A binder for the DJ-1/PfpI domain-containing protein from Eubacteriales has to cover a chemically mixed site. Methionine, proline, leucine and tyrosine offer greasy surface on loops and a helix, with histidines and charged side chains close by. The problem is to bury the nonpolar parts while leaving the polar groups with partners.

Target sequence: MKKEAVIFLAEGFEEVEALAVVDVLRRAGAVVRMVSVSGKKYVAGSHQICVQADEVFGEKTYEEADVVILPGGMPGTLHLKAHEGVRSVVKRAAKEKIVAAICAAPTVLADMGLLEGKEATCYPGMEKDMCKAVCREEKVVQSGNIITGRGLGTAIDFALKLTEVLFGREQEEKVRETIVYSAQE

The starting design is a 68-residue minibinder with three helices: QPQKLSPEQKEKLRKDYEKWSEFMFNPKNPFYEDFLRQYGGKGGSPSAKEAKKKYMKEFEKYSKEYYQ

All structures and binding effects here come from calculation rather than experiment. Each round is compared with the working design, the best one up to that point.

## Round 1: D16Q

D16Q is predicted to bind worse and is dropped. The binder's D16, on helix 1, lies against target L78 and forms a salt bridge with target K81. Glutamine lacks the charge for that pairing, a likely cause, though the variant cannot be placed reliably on the target.

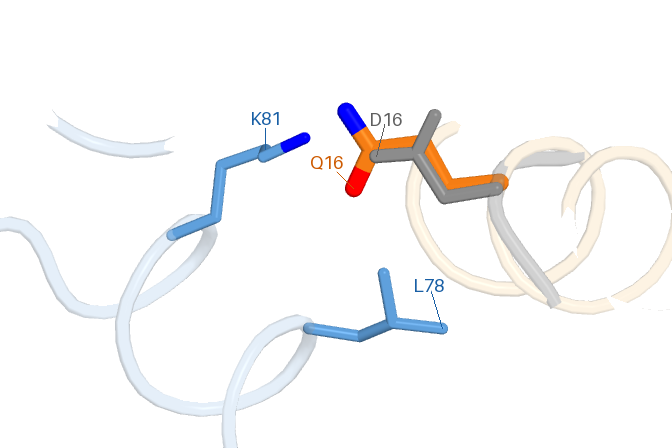
D16Q near target L78 and K81, with the old side chain gray, the new one orange and target residues blue. Only one of the repeated predictions is pictured each time, with dashes for its possible hydrogen bonds; the discussion ignores those that don't recur across predictions.

## Round 2: L5Y

L5Y leaves predicted binding about the same and is not kept. In the binder's opening loop, leucine grazes target A82, while tyrosine rests on target H83. The binder's Q3 loses its hydrogen bond to the A82 backbone, so gain and loss may cancel.

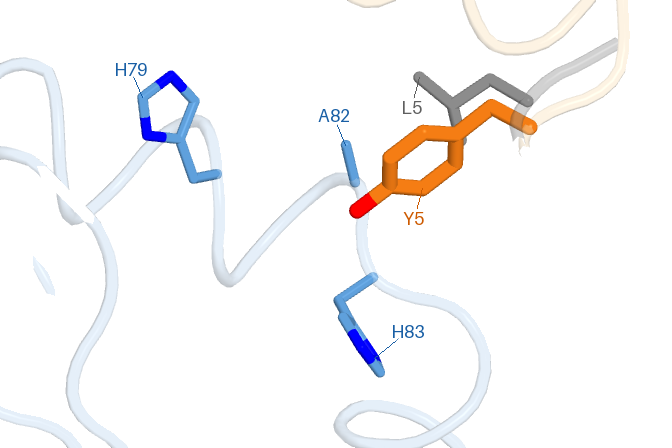
L5Y beside target H79, A82 and H83.

## Round 3: Y55F

The calculation favors Y55F, which joins the working design. Tyrosine on helix 3 only brushes target L78, and phenylalanine brushes both L78 and P75. The binder's Y67 also gains contact and a hydrogen bond with target H79. Removing a hydroxyl plausibly suits these nonpolar neighbors.

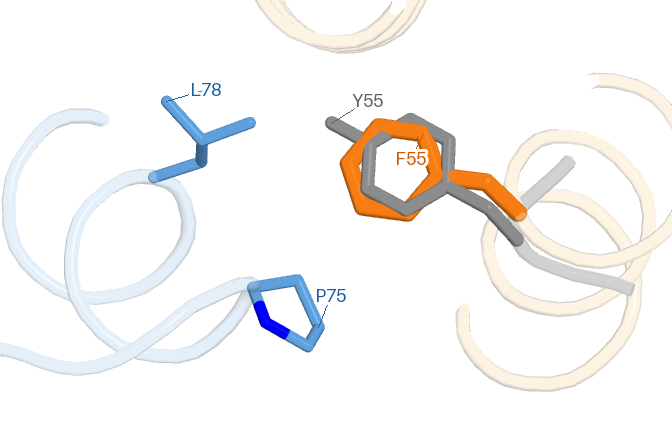
Y55F with target P75 and L78.

## Round 4: Y32L

Y32L is predicted to bind better and is carried forward. Neither side chain at this helix 2 position touches the target consistently, so the contacts do not explain the gain.

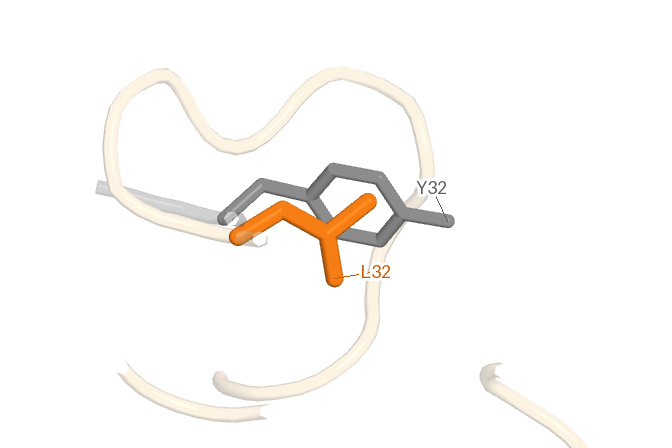
Y32L, with no target residue close enough to draw.

## Round 5: Y17F

Y17F is disfavored by the calculation and discarded. On helix 1, Y17 sits against target P75, L78 and H79 and hydrogen-bonds to H79. Phenylalanine keeps the packing but loses the bond, and a new contact between binder L13 and target A82 does not compensate. This hydroxyl appears useful because it has a partner.

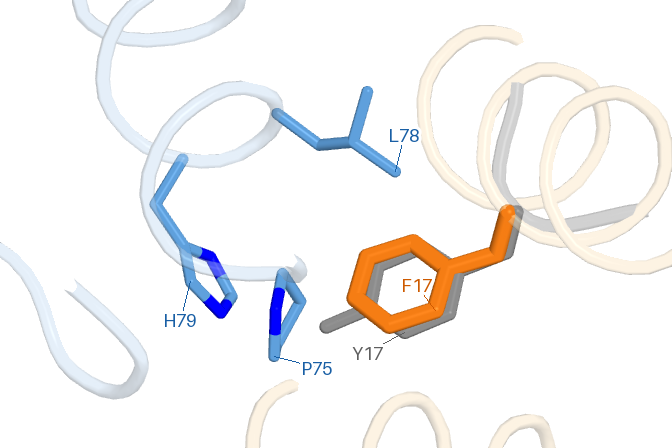
Y17F against target P75, L78 and H79.

## Round 6: Y39W

With Y39W, predicted binding worsens, so tyrosine stays. It skims target M74 and P75 from helix 2, whereas tryptophan settles onto P75. However, binder M24 loses M74, and binder K12 comes near the like-charged target K81. The larger ring may unsettle its surroundings.

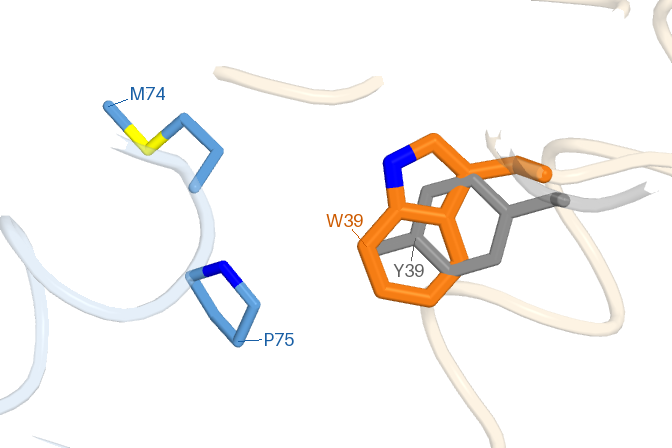
Y39W near target M74 and P75.

## Round 7: F55Y

F55Y, a reversal of round 3, is predicted to bind far worse, and phenylalanine remains. Tyrosine keeps just the light touch on target L78. Binder Y62 gains target P75, but binder W20 loses target L78 and D129, and binder M24 loses M74. The hydroxyl's cost seems to spread to helix 1.

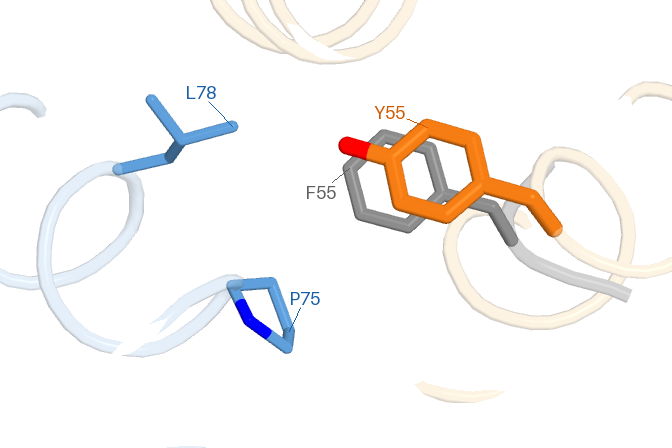
F55Y with target P75 and L78.

## Round 8: W20N/F35Y/F55W

W20N/F35Y/F55W is strongly disfavored by the calculation and set aside. In the working design, W20 on helix 1 covers target M74, L78, M126 and D129, F35 on helix 2 meets target Y123, and F55 lies near P75 and L78. The variant has no dependable modelled position. Small, polar asparagine looks ill-suited to a largely greasy patch, but the three mutations cannot be separated.

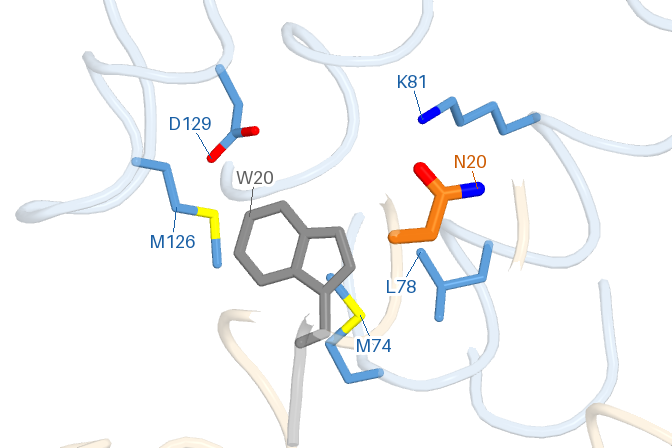
W20N, laid onto the earlier design's pose, with target M74, L78, K81, M126 and D129.

## Round 9: Q38S

Q38S is predicted to bind much worse and is not adopted. From helix 2, the binder's Q38 touches target S46 and hydrogen-bonds to the backbone of target M74. Serine contacts target H47 instead and is probably too short to make that bond. Binder W20 also loses target D129, though binder Q3 regains its bond to the A82 backbone.

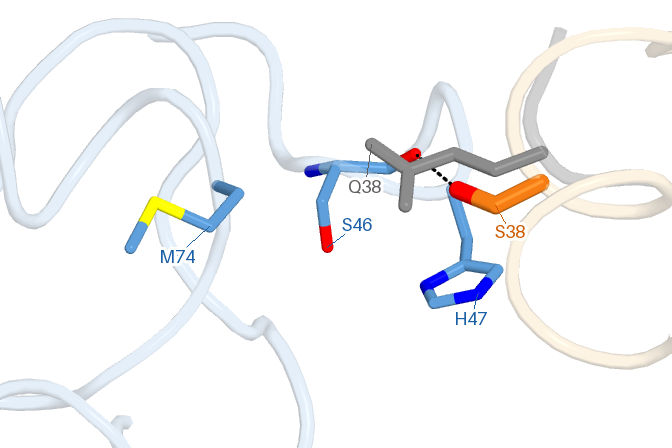
Q38S among target S46, H47 and M74.

## Round 10: W20Y

The calculation is roughly indifferent to W20Y, so tryptophan stays. Tyrosine covers the same target residues, M74, L78, M126 and D129, and adds a hydrogen bond to D129. That bond may only repay the cost of a smaller ring or of taking water from the aspartate.

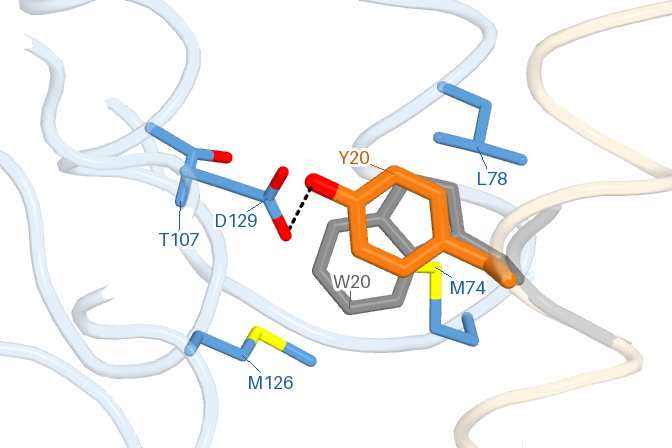
W20Y with target M74, L78, T107, M126 and D129.

## Round 11: Y66K

Predicted binding is far worse for Y66K, which is dropped. The binder's Y66, on helix 3, lies against target S38 and K40. Lysine would replace a flat ring with a positive charge beside K40, which may be why the model finds no convincing placement.

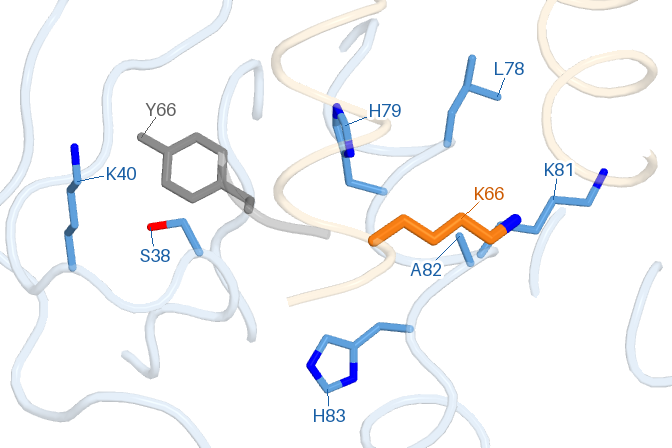
Y66K, laid onto the earlier design's pose, with target residues including S38, K40 and H79.

## Round 12: Y17W

The calculation disfavors Y17W, and tyrosine is retained. Tryptophan still covers target P75, L78 and H79 but, like phenylalanine, makes no hydrogen bond to H79. Binder L13 and D16 also leave L78, gaining contact with target A82 and K81 respectively. Extra bulk seems no substitute for the hydroxyl.

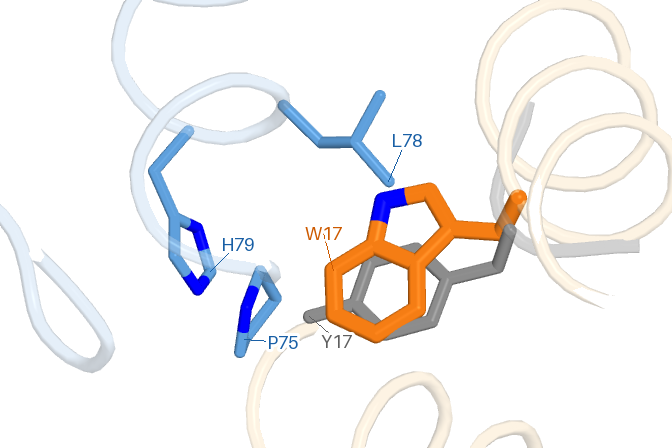
Y17W against target P75, L78 and H79.

## Round 13: E11A/W20M/K54Q

E11A/W20M/K54Q is predicted to bind about as well as the working design and is not kept. Binder positions 11 and 54, on helices 1 and 3, have no lasting target contact before or after. Methionine at 20 keeps target M74, L78 and M126 but gives up D129. Binder D16 loses L78, and binder K12 approaches target K81. At least in this combination, position 20 does not seem to need a ring.

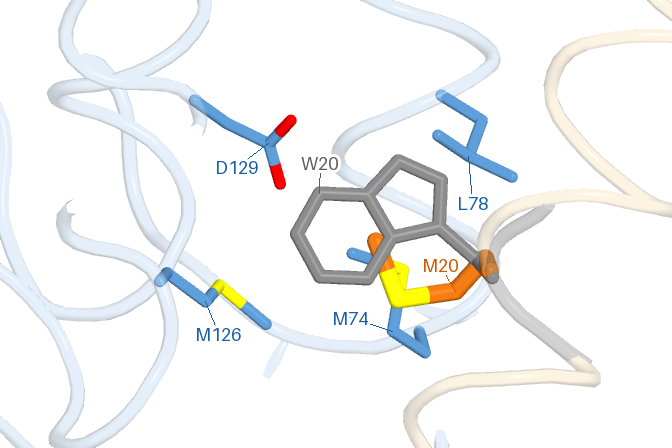
W20M with target M74, L78, M126 and D129.

## Round 14: Y17D

Y17D is heavily disfavored by the calculation and discarded. No trustworthy complex emerges. Aspartate removes the ring that covers target P75, L78 and H79 and would put a charge by nonpolar surface, so polarity alone appears insufficient here.

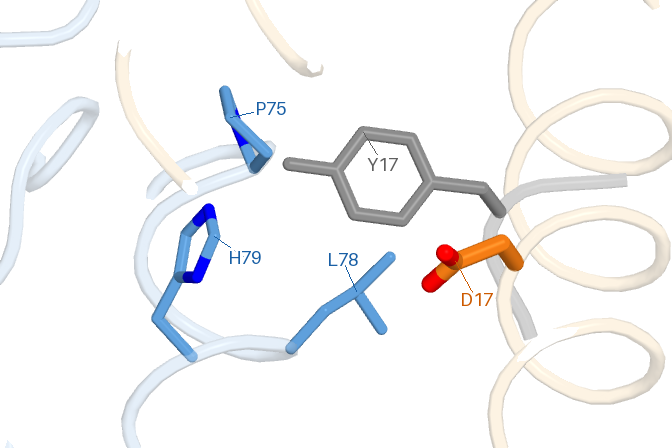
Y17D, laid onto the earlier design's pose, near target P75, L78 and H79.

## Round 15: K10L/W20M/K53E

K10L/W20M/K53E is predicted to bind better, and all three mutations enter the working design. Binder positions 10 and 53, on helices 1 and 3, stay clear of regular target contact. M20 again holds target M74, L78 and M126 without D129, while binder Y62 gains target P75 and binder D16 loses L78. W20M was also in the neutral round 13, so its companions may matter, but no single mutation can take the credit.

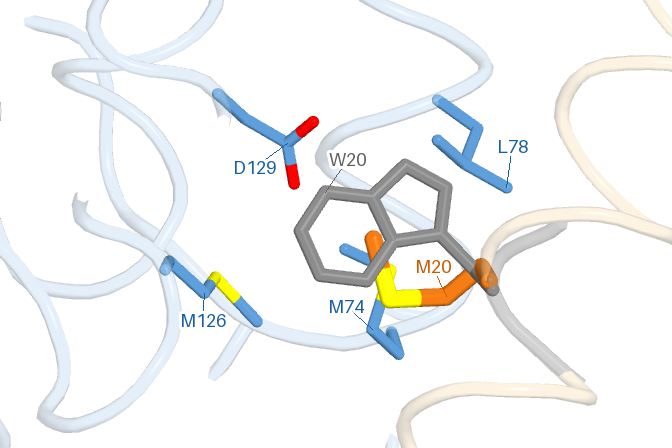
W20M among target M74, L78, M126 and D129.

## Round 16: Y39F

Y39F makes little predicted difference and is not carried forward. Light contact with target M74 and P75 becomes firmer contact with M74 alone. The hydroxyl here seems dispensable.

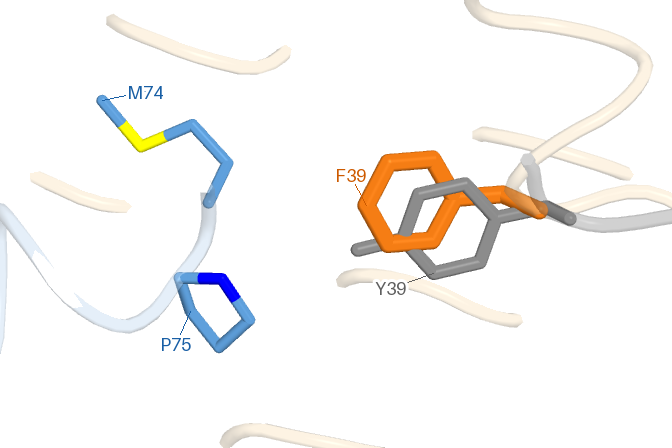
Y39F near target M74 and P75.

## Round 17: L5Y/F23Y/F55S

L5Y/F23Y/F55S is predicted to bind far worse and is dropped. Y5 leans on target A82. On helix 1, Y23 keeps phenylalanine's contacts with target Y123, G125 and M126 and adds a hydrogen bond to the P124 backbone. S55 loses touch with target P75 and L78. Amid other shifts, binder M20 loses M126, Y62 loses P75 and Y66 loses target E11. F55S is a plausible culprit given rounds 3 and 7, but it is never tested alone.

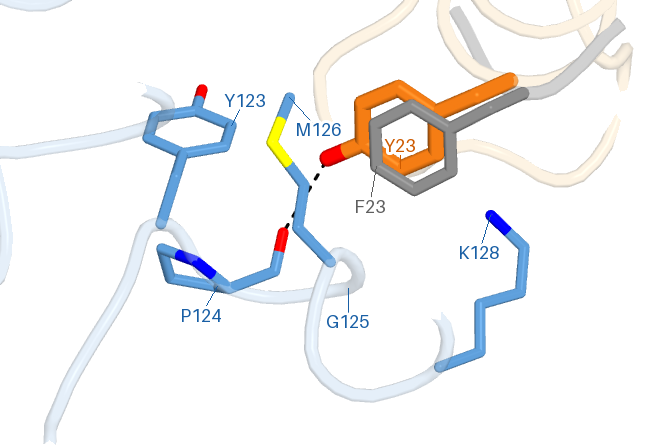
F23Y beside target Y123, P124, G125, M126 and K128.

## What this target wants

The best design overall comes from round 15 and carries K10L/W20M/Y32L/K53E/Y55F. It is predicted to bind far better than the start, with a confidently modelled interface.

Final sequence: QPQKLSPEQLEKLRKDYEKMSEFMFNPKNPFLEDFLRQYGGKGGSPSAKEAKEKFMKEFEKYSKEYYQ

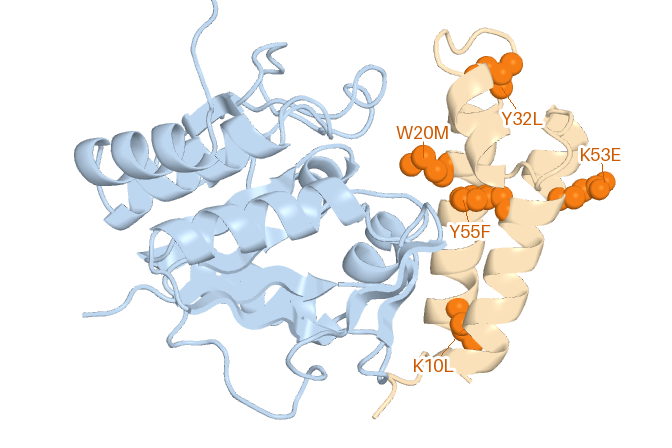
The final complex, with the target pale blue, the binder pale orange and side chains that differ from the start as orange spheres.

The predictions favor nonpolar cover for target M74, P75, L78 and M126. Binder position 20 accepts tryptophan, tyrosine or, in the combinations tried, methionine. Position 55 does best with phenylalanine, and 39 takes tyrosine or phenylalanine. Binder F23, F31 and F35 gather around target Y123 in the model, though none is mutated alone.

They also favor polar groups with specific partners: tyrosine at 17 for target H79, glutamine at 38 for the M74 backbone, and aspartate at 16 for K81. Tyrosine at 66 suits target S38 and K40. The salt bridges from binder K19 to target D129 and binder E65 to target K40 are present in the final model but untested.

The calculations argue against a hydroxyl at 55, tryptophan at 17 or 39, a short side chain at 38, a negative charge at 17 and a positive one at 66. An added hydrogen bond does not guarantee a predicted gain, and positions away from the interface, such as 32, can still provide one.